# Editing a minibinder against a Nocardia LURP-one-related protein

Our starting design was a 77-residue minibinder, modeled with its helix and neighboring strands against an arginine-rich patch of a LURP-one-related family protein from Nocardia.

Target: MRFVMRQRVLSLGQDYWVTDSAGNRVFLVDGKVLTFRRRFQLRGPGGEIYAVAHRRLIALRDTMVVRSGGRHAATVRTKLFSPVRHSFTIALANGERWVARGDLIEKNNTLEGPQGVVAHTSHRWFRIRDSYGVEIYHPDVPLALALVVCIDEMVAAERARE

Starting design: NVIYIVLKFGDYEIKMKIVKKDGYLEFDVTAKYKDENGKERTAKVKFTMPYREDLTIEEILDRVDDELFDELDKREQ

Folding the sequences together gives this model.
Amino acid sequence: MRFVMRQRVLSLGQDYWVTDSAGNRVFLVDGKVLTFRRRFQLRGPGGEIYAVAHRRLIALRDTMVVRSGGRHAATVRTKLFSPVRHSFTIALANGERWVARGDLIEKNNTLEGPQGVVAHTSHRWFRIRDSYGVEIYHPDVPLALALVVCIDEMVAAERARE
Amino acid sequence: NVIYIVLKFGDYEIKMKIVKKDGYLEFDVTAKYKDENGKERTAKVKFTMPYREDLTIEEILDRVDDELFDELDKREQ
């Protein structure tokens, strides 16, 4: 299933709608920026909360955590000692590890798990300013989308420090 | 066995006291930060976790962050 995403989530307390290819609103990414805390919620059209993600306050490396149903679902960390800039590891609560491959800055990349491609990100499907497409192959669509948003935020933060 | 850690960041400061007991670690964590109005605030959490010989510093910090984040969420509400 293909979705249209925006590139700005945690900045300035913005939120945005994720739509399907027909333009229907499917998820709301609800960004919260408080003083020193950064987080977002992934919500359904009726306001139901599918996932909450936040940046860790205390970590050896940049880290975002995803919770679903009040329980830990995944952790995204920047890779230490990587020859490739903007490299991340993804550890799911079920023990699976996913990797991001390709161009994370230009939004031409994949998330890959042990069973194959989980998500494919491309701006080639939609040439809308400040938007990119994501195709999800994983059965837990909200979790996969939340992780795409986490990576987008982490890449943006790393680039801002360059 | 007692460990004191002070972490200073631009927007907040974290102080931790970690005490190893028989089979578990005790934590006393204090965060100092400024709220949205610029007023200085203090959040405190105390908790324990089981001790393991293969426990990593990253696992310990993750647990501290989880507890502190939950406490800060309570204060936000």

Acidic residues along the binder's helix paired with target arginines, while nonpolar side chains met the target's loop residues Phe36, Leu57, Ile58 and Leu60. All structures and binding outcomes here were computed, not measured. Each variant was made from the best design so far, which we'll call the incumbent.

## E58K

We began with E58K, which was predicted to impair binding. On the binder's helix, Glu58 had formed salt bridges with target Arg61 and Arg77. Lysine gave up both and put a positive charge beside Arg77, probably turning attraction into repulsion.

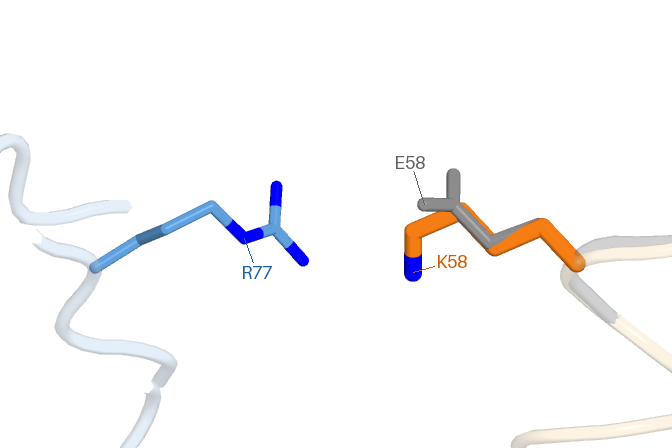
E58K near target Arg77, with the old binder laid onto the new pose, the old side chain gray, the new one orange and target residues blue. Here and below, any dashes link polar atoms that lie close in one sampled model; the discussion ignores those that don't recur across predictions.

## F69L

The F69L variant bound far worse in the prediction. Phe69, farther along the binder's helix, had rested against target Arg37, Arg39 and His54. Leucine touched target His54 and Leu57 but left the arginines, and the backbone hydrogen bond from binder Leu72 to target Arg37 disappeared, as did salt bridges to target Arg67.

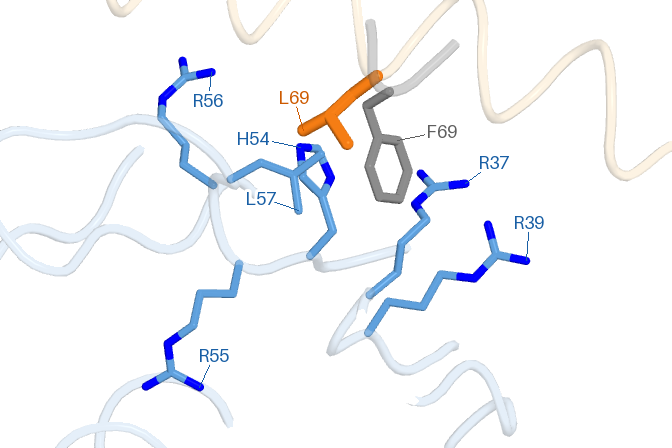
F69L among target Arg37, Arg39, His54 and Leu57.

## F69S

Put simply, F69S was predicted to make the binder stick much less tightly. Serine hydrogen-bonded to target His54 but lost the ring's contacts with Arg37 and Arg39. A small polar side chain probably covered too little of this surface.

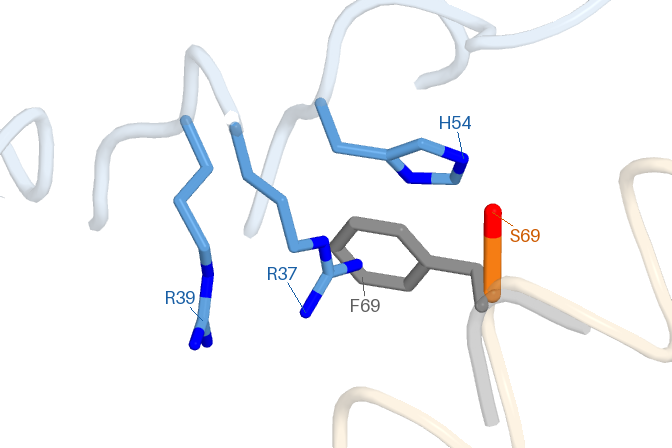
F69S beside target Arg37, Arg39 and His54.

## F69D

For F69D, computed binding was far lower. An acid might seem suited to the nearby target arginines, but the binder could not be placed reliably. Losing nonpolar bulk was one plausible cause.

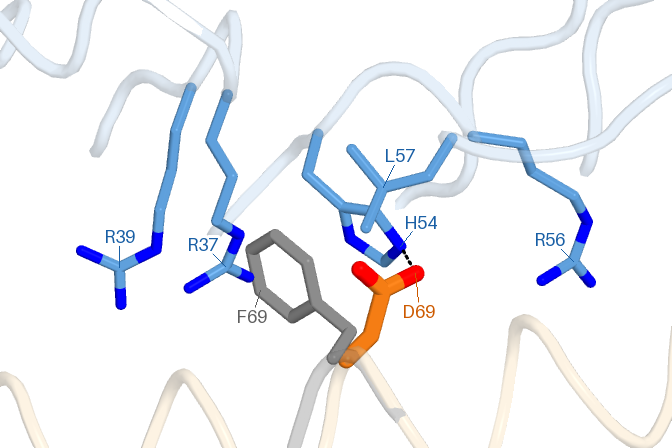
F69D with target Arg37, Arg39, His54 and Leu57.

## E58D

The E58D variant was expected to bind more weakly than the incumbent, still the starting design. Aspartate kept the salt bridge to target Arg61 and touched Arg77, but no longer paired with its charge. With one methylene fewer, it apparently lacked the reach to bridge both.

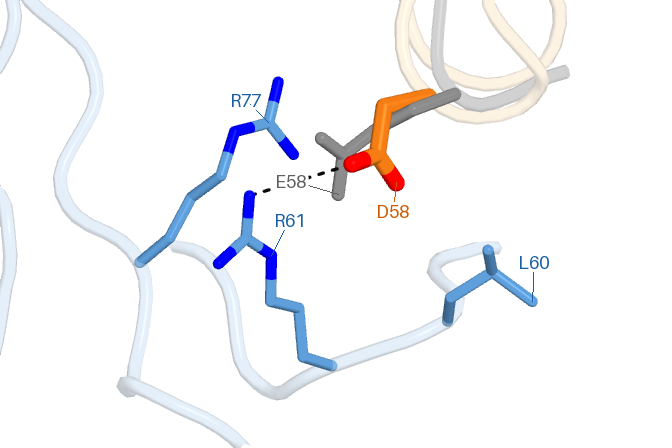
E58D near target Leu60, Arg61 and Arg77.

## I57L+F69M

Next came I57L+F69M, and the modeling suggested enhanced binding. On the binder's helix, Leu57 lay against target Leu60, just as isoleucine had. Binder Met69 kept target His54 and exchanged Arg37 and Arg39 for target Leu57.

Notice that F69L had made and lost the same contacts, so contacts alone did not explain the opposite outcomes. Flexible methionine may have fitted better, but neither edit was tried alone, and neither could claim the credit. Both were carried forward.

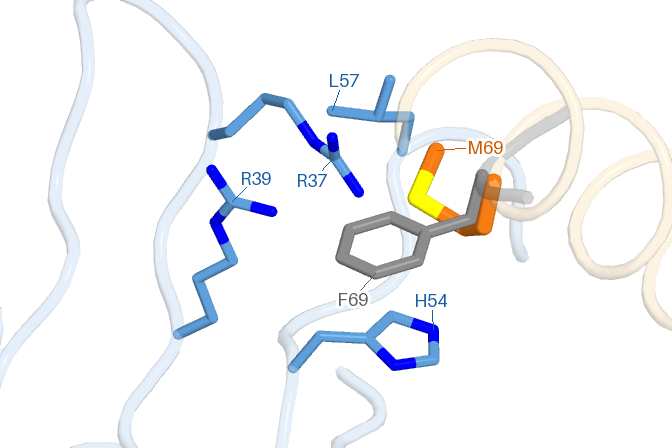
F69M among target Arg37, Arg39, His54 and Leu57.

## F9E

The F9E variant was predicted to bind better and became the incumbent. Phe9, on the binder's first strand, had only grazed target Leu57, and glutamate found no lasting partner. Elsewhere, binder Val64 gained contact with target Ile58, while binder Tyr12 lost its hydrogen bond to the target's Leu57 backbone. Extra negative charge may have suited this positive patch, though no direct contact showed it.

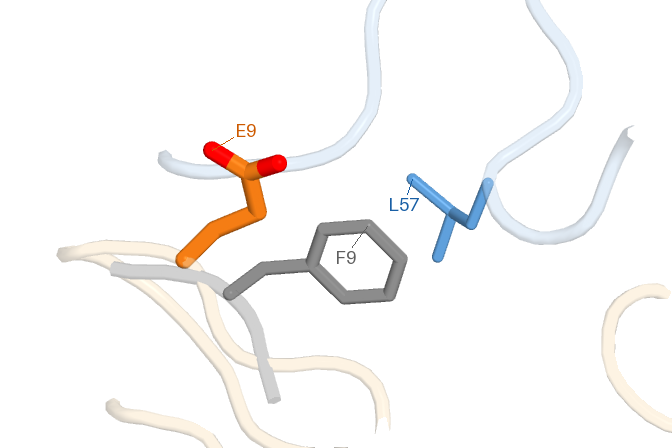
F9E with target Leu57.

## E58L

In short, E58L greatly loosened the predicted grip. Binder Glu58 had touched target Leu60 and bridged Arg61 and Arg77; with leucine, no trustworthy pose emerged. A nonpolar side chain presumably could not replace those charge pairs.

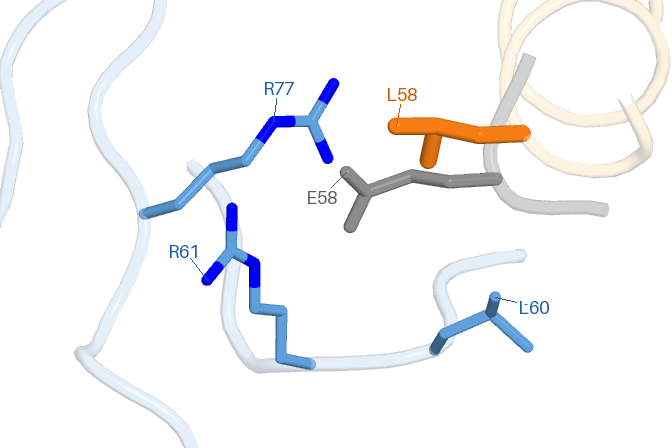
E58L with target Leu60, Arg61 and Arg77.

## M16I

For M16I, modeled binding held steady. Both side chains reached target Ile58 from the binder's second strand, suggesting that either supplied enough nonpolar surface. The incumbent kept methionine.

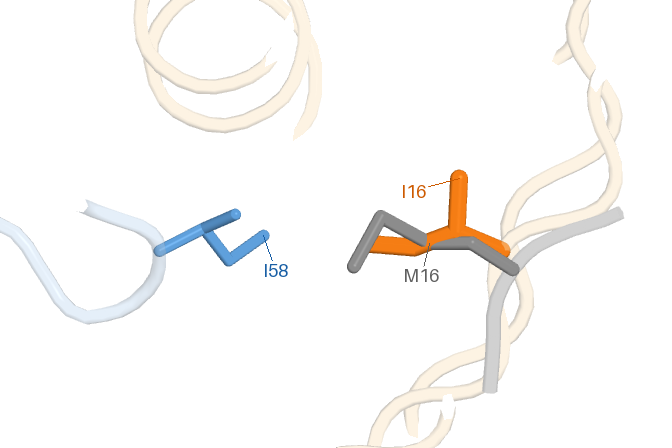
M16I beside target Ile58.

## D11N

The D11N variant was expected to bind on par with the incumbent and was not kept. In this binder loop, aspartate and asparagine both leaned on target Phe36, so the charge seemed dispensable. A backbone hydrogen bond from binder Lys34 to target Thr35 vanished at no evident cost.

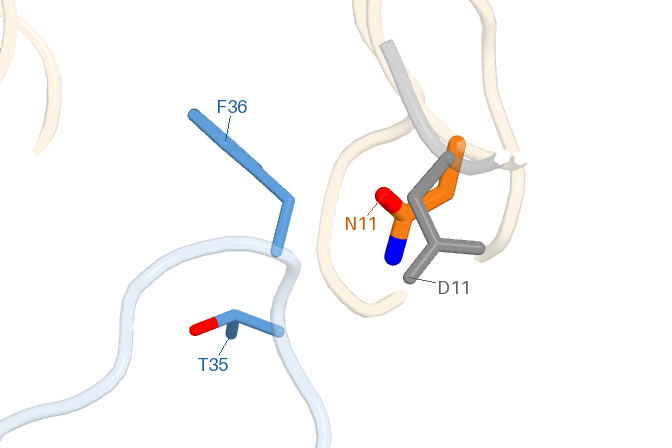
D11N near target Thr35 and Phe36.

## V64A

When V64A was modeled, it appeared to enhance binding, and it was carried forward. Alanine preserved valine's contact with target Ile58, and binder Leu68, one helical turn away, now reached that residue too. Trimming the branched side chain may have let the helix settle more snugly, and alanine also generally favors helices.

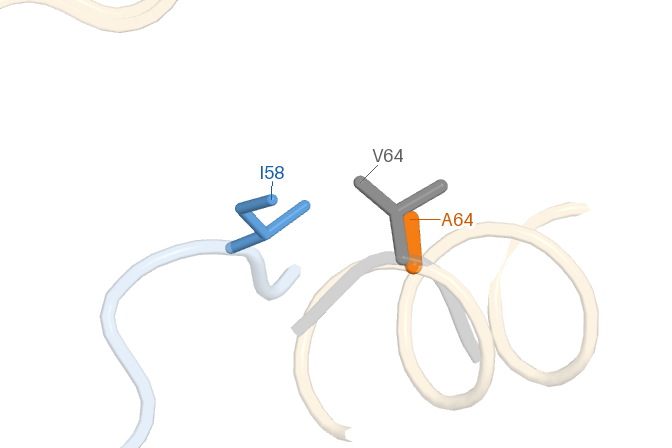
V64A beside target Ile58.

## E58N+A64K

The E58N+A64K variant bound far worse by prediction and had no dependable pose. Asparagine removed the charge that had paired with target Arg61 and Arg77, while lysine put a long, charged side chain where alanine had met target Ile58. Either edit could have done the damage.

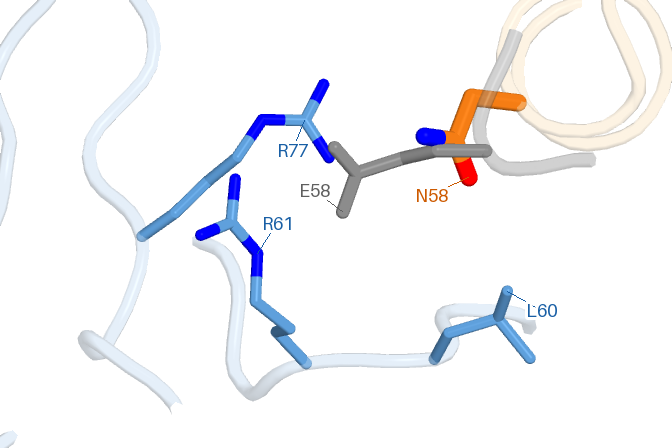
E58N with target Leu60, Arg61 and Arg77.

## D66E

Simply stated, D66E made the modeled binder hold less tightly. Both acids formed a salt bridge from the helix to target Arg56, so the contacts left this loss unexplained.

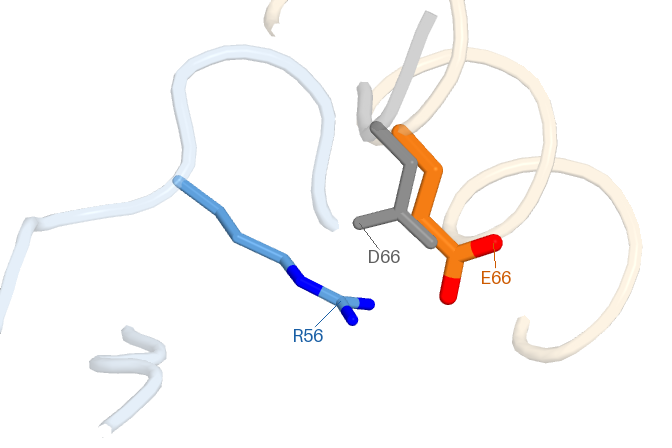
D66E beside target Arg56.

## L72E

For L72E, predicted binding was lower. Glutamate retained this helix position's contacts with target Phe36 and Arg37 and even added salt bridges to Arg37 and Arg39. But its neighbors rearranged: binder Asp73 lost its bridge to target Arg37, binder Met69 traded target Leu57 for the arginines, and binder Asp11 left target Phe36. The new acid may have competed for partners already served, while offering Phe36 a less oily surface.

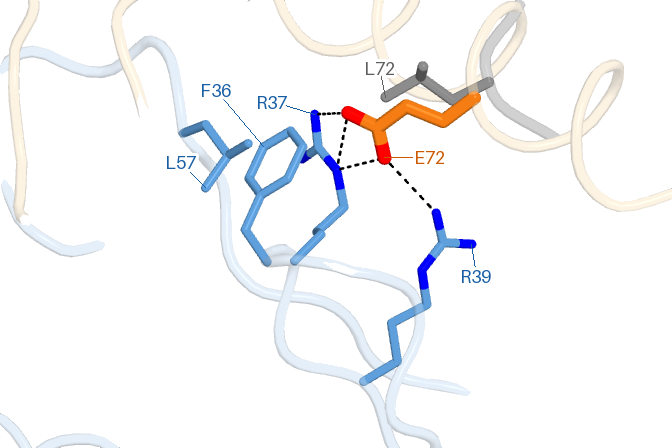
L72E among target Phe36, Arg37, Arg39 and Leu57.

## L68K

The L68K variant was expected to bind far more weakly than the incumbent. Binder Leu68 had nestled against target Ile58, whereas lysine made no persistent contact, and the pose shifted. Binder Glu9 gained salt bridges to target Arg55 and Arg161, but these apparently could not make up for disturbing the nonpolar cluster around target Ile58.

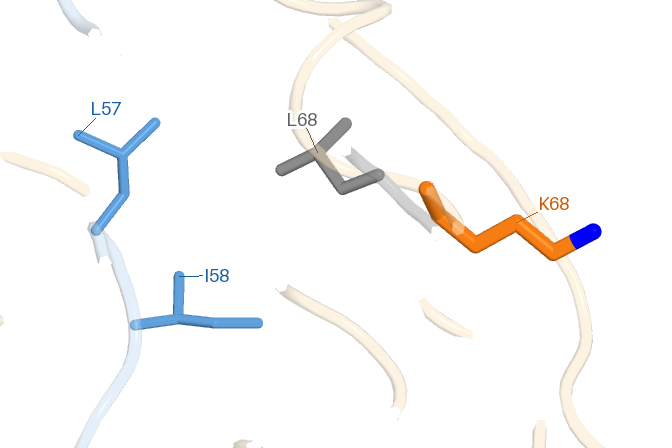
L68K with target Leu57 and Ile58.

## D35E

The edit modeled here was D35E, which appeared to leave binding about the same. From the binder's third strand, either acid merely brushed target Thr35, so extra length probably had little to act on. The incumbent stayed.

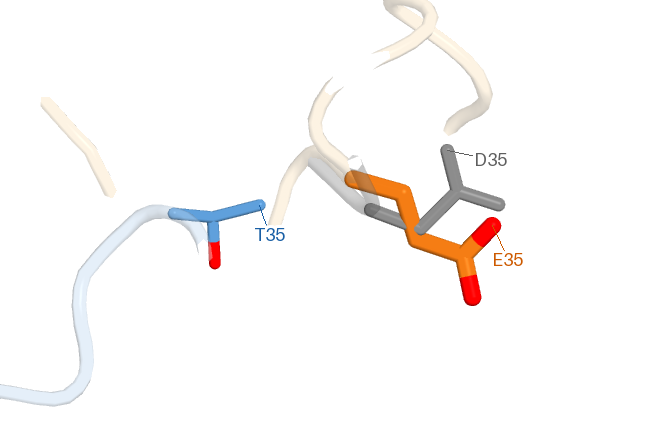
D35E near target Thr35.

## E36L+D65F

The E36L+D65F variant was predicted to bind far worse, and its placement was uncertain. Glu36, in a binder loop, had had no regular target partner. Binder Asp65, on the helix, had formed a salt bridge with target Arg56 and hydrogen bonds to the backbone of target Leu57 and Ile58. A phenylalanine side chain could supply none of these, making D65F the likelier cause, although no variant isolated it.

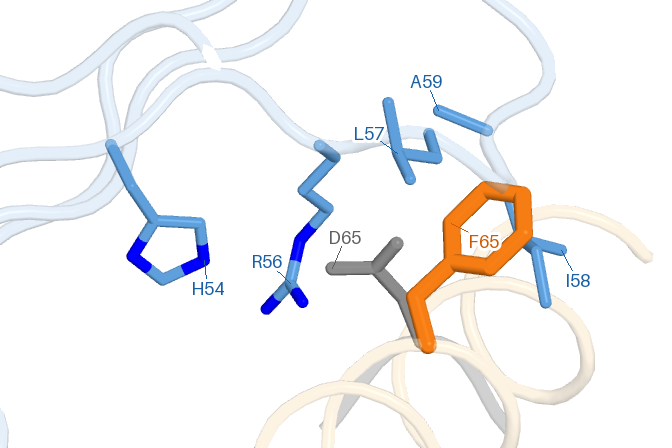
D65F, with the variant laid onto the earlier design's pose, near target His54, Arg56, Leu57, Ile58 and Ala59.

## F9E+I57L+V64A+F69M

The best design overall carried F9E+I57L+V64A+F69M. It was predicted to bind far better than the start, with a confidently modeled interface.

Final design: NVIYIVLKEGDYEIKMKIVKKDGYLEFDVTAKYKDENGKERTAKVKFTMPYREDLTLEEILDRADDELMDELDKREQ

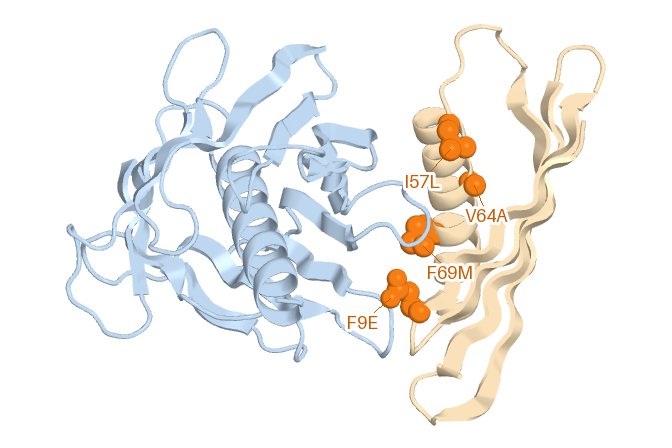
The final complex, with the target pale blue, the binder pale orange and the side chains changed by F9E+I57L+V64A+F69M as orange spheres.

So what did this target want from a binder? The predictions favored a nonpolar cradle for target Ile58, built from binder Leu7, Ile14, Met16, Leu61, Ala64 and Leu68. Alanine beat valine at binder position 64, and isoleucine served about as well as methionine at 16. Nearby, binder Leu57 met target Leu60, and binder Tyr12, Tyr33 and Leu72 covered target Phe36. Binder position 69 did best with methionine, tested only alongside I57L; leucine, serine and aspartate all fell far below phenylalanine.

Around that core, the favored design matched target arginines with binder acids: Glu58 with Arg61 and Arg77; Asp62, Asp65 and Asp66 with Arg56; and Asp73 and Glu76 with Arg37 and Arg39. Binder Asp65 also held the target loop's backbone. Length mattered, with glutamate preferred at binder position 58 and aspartate at 66, and glutamate helped at 9 without a fixed partner.

The predictions argued against shortening, neutralizing or reversing the acid at binder position 58, against lysine at 68 or glutamate at 72, and, less certainly, against lysine at 64 or phenylalanine at 65. Even on this positive surface, they did not reward every added salt bridge.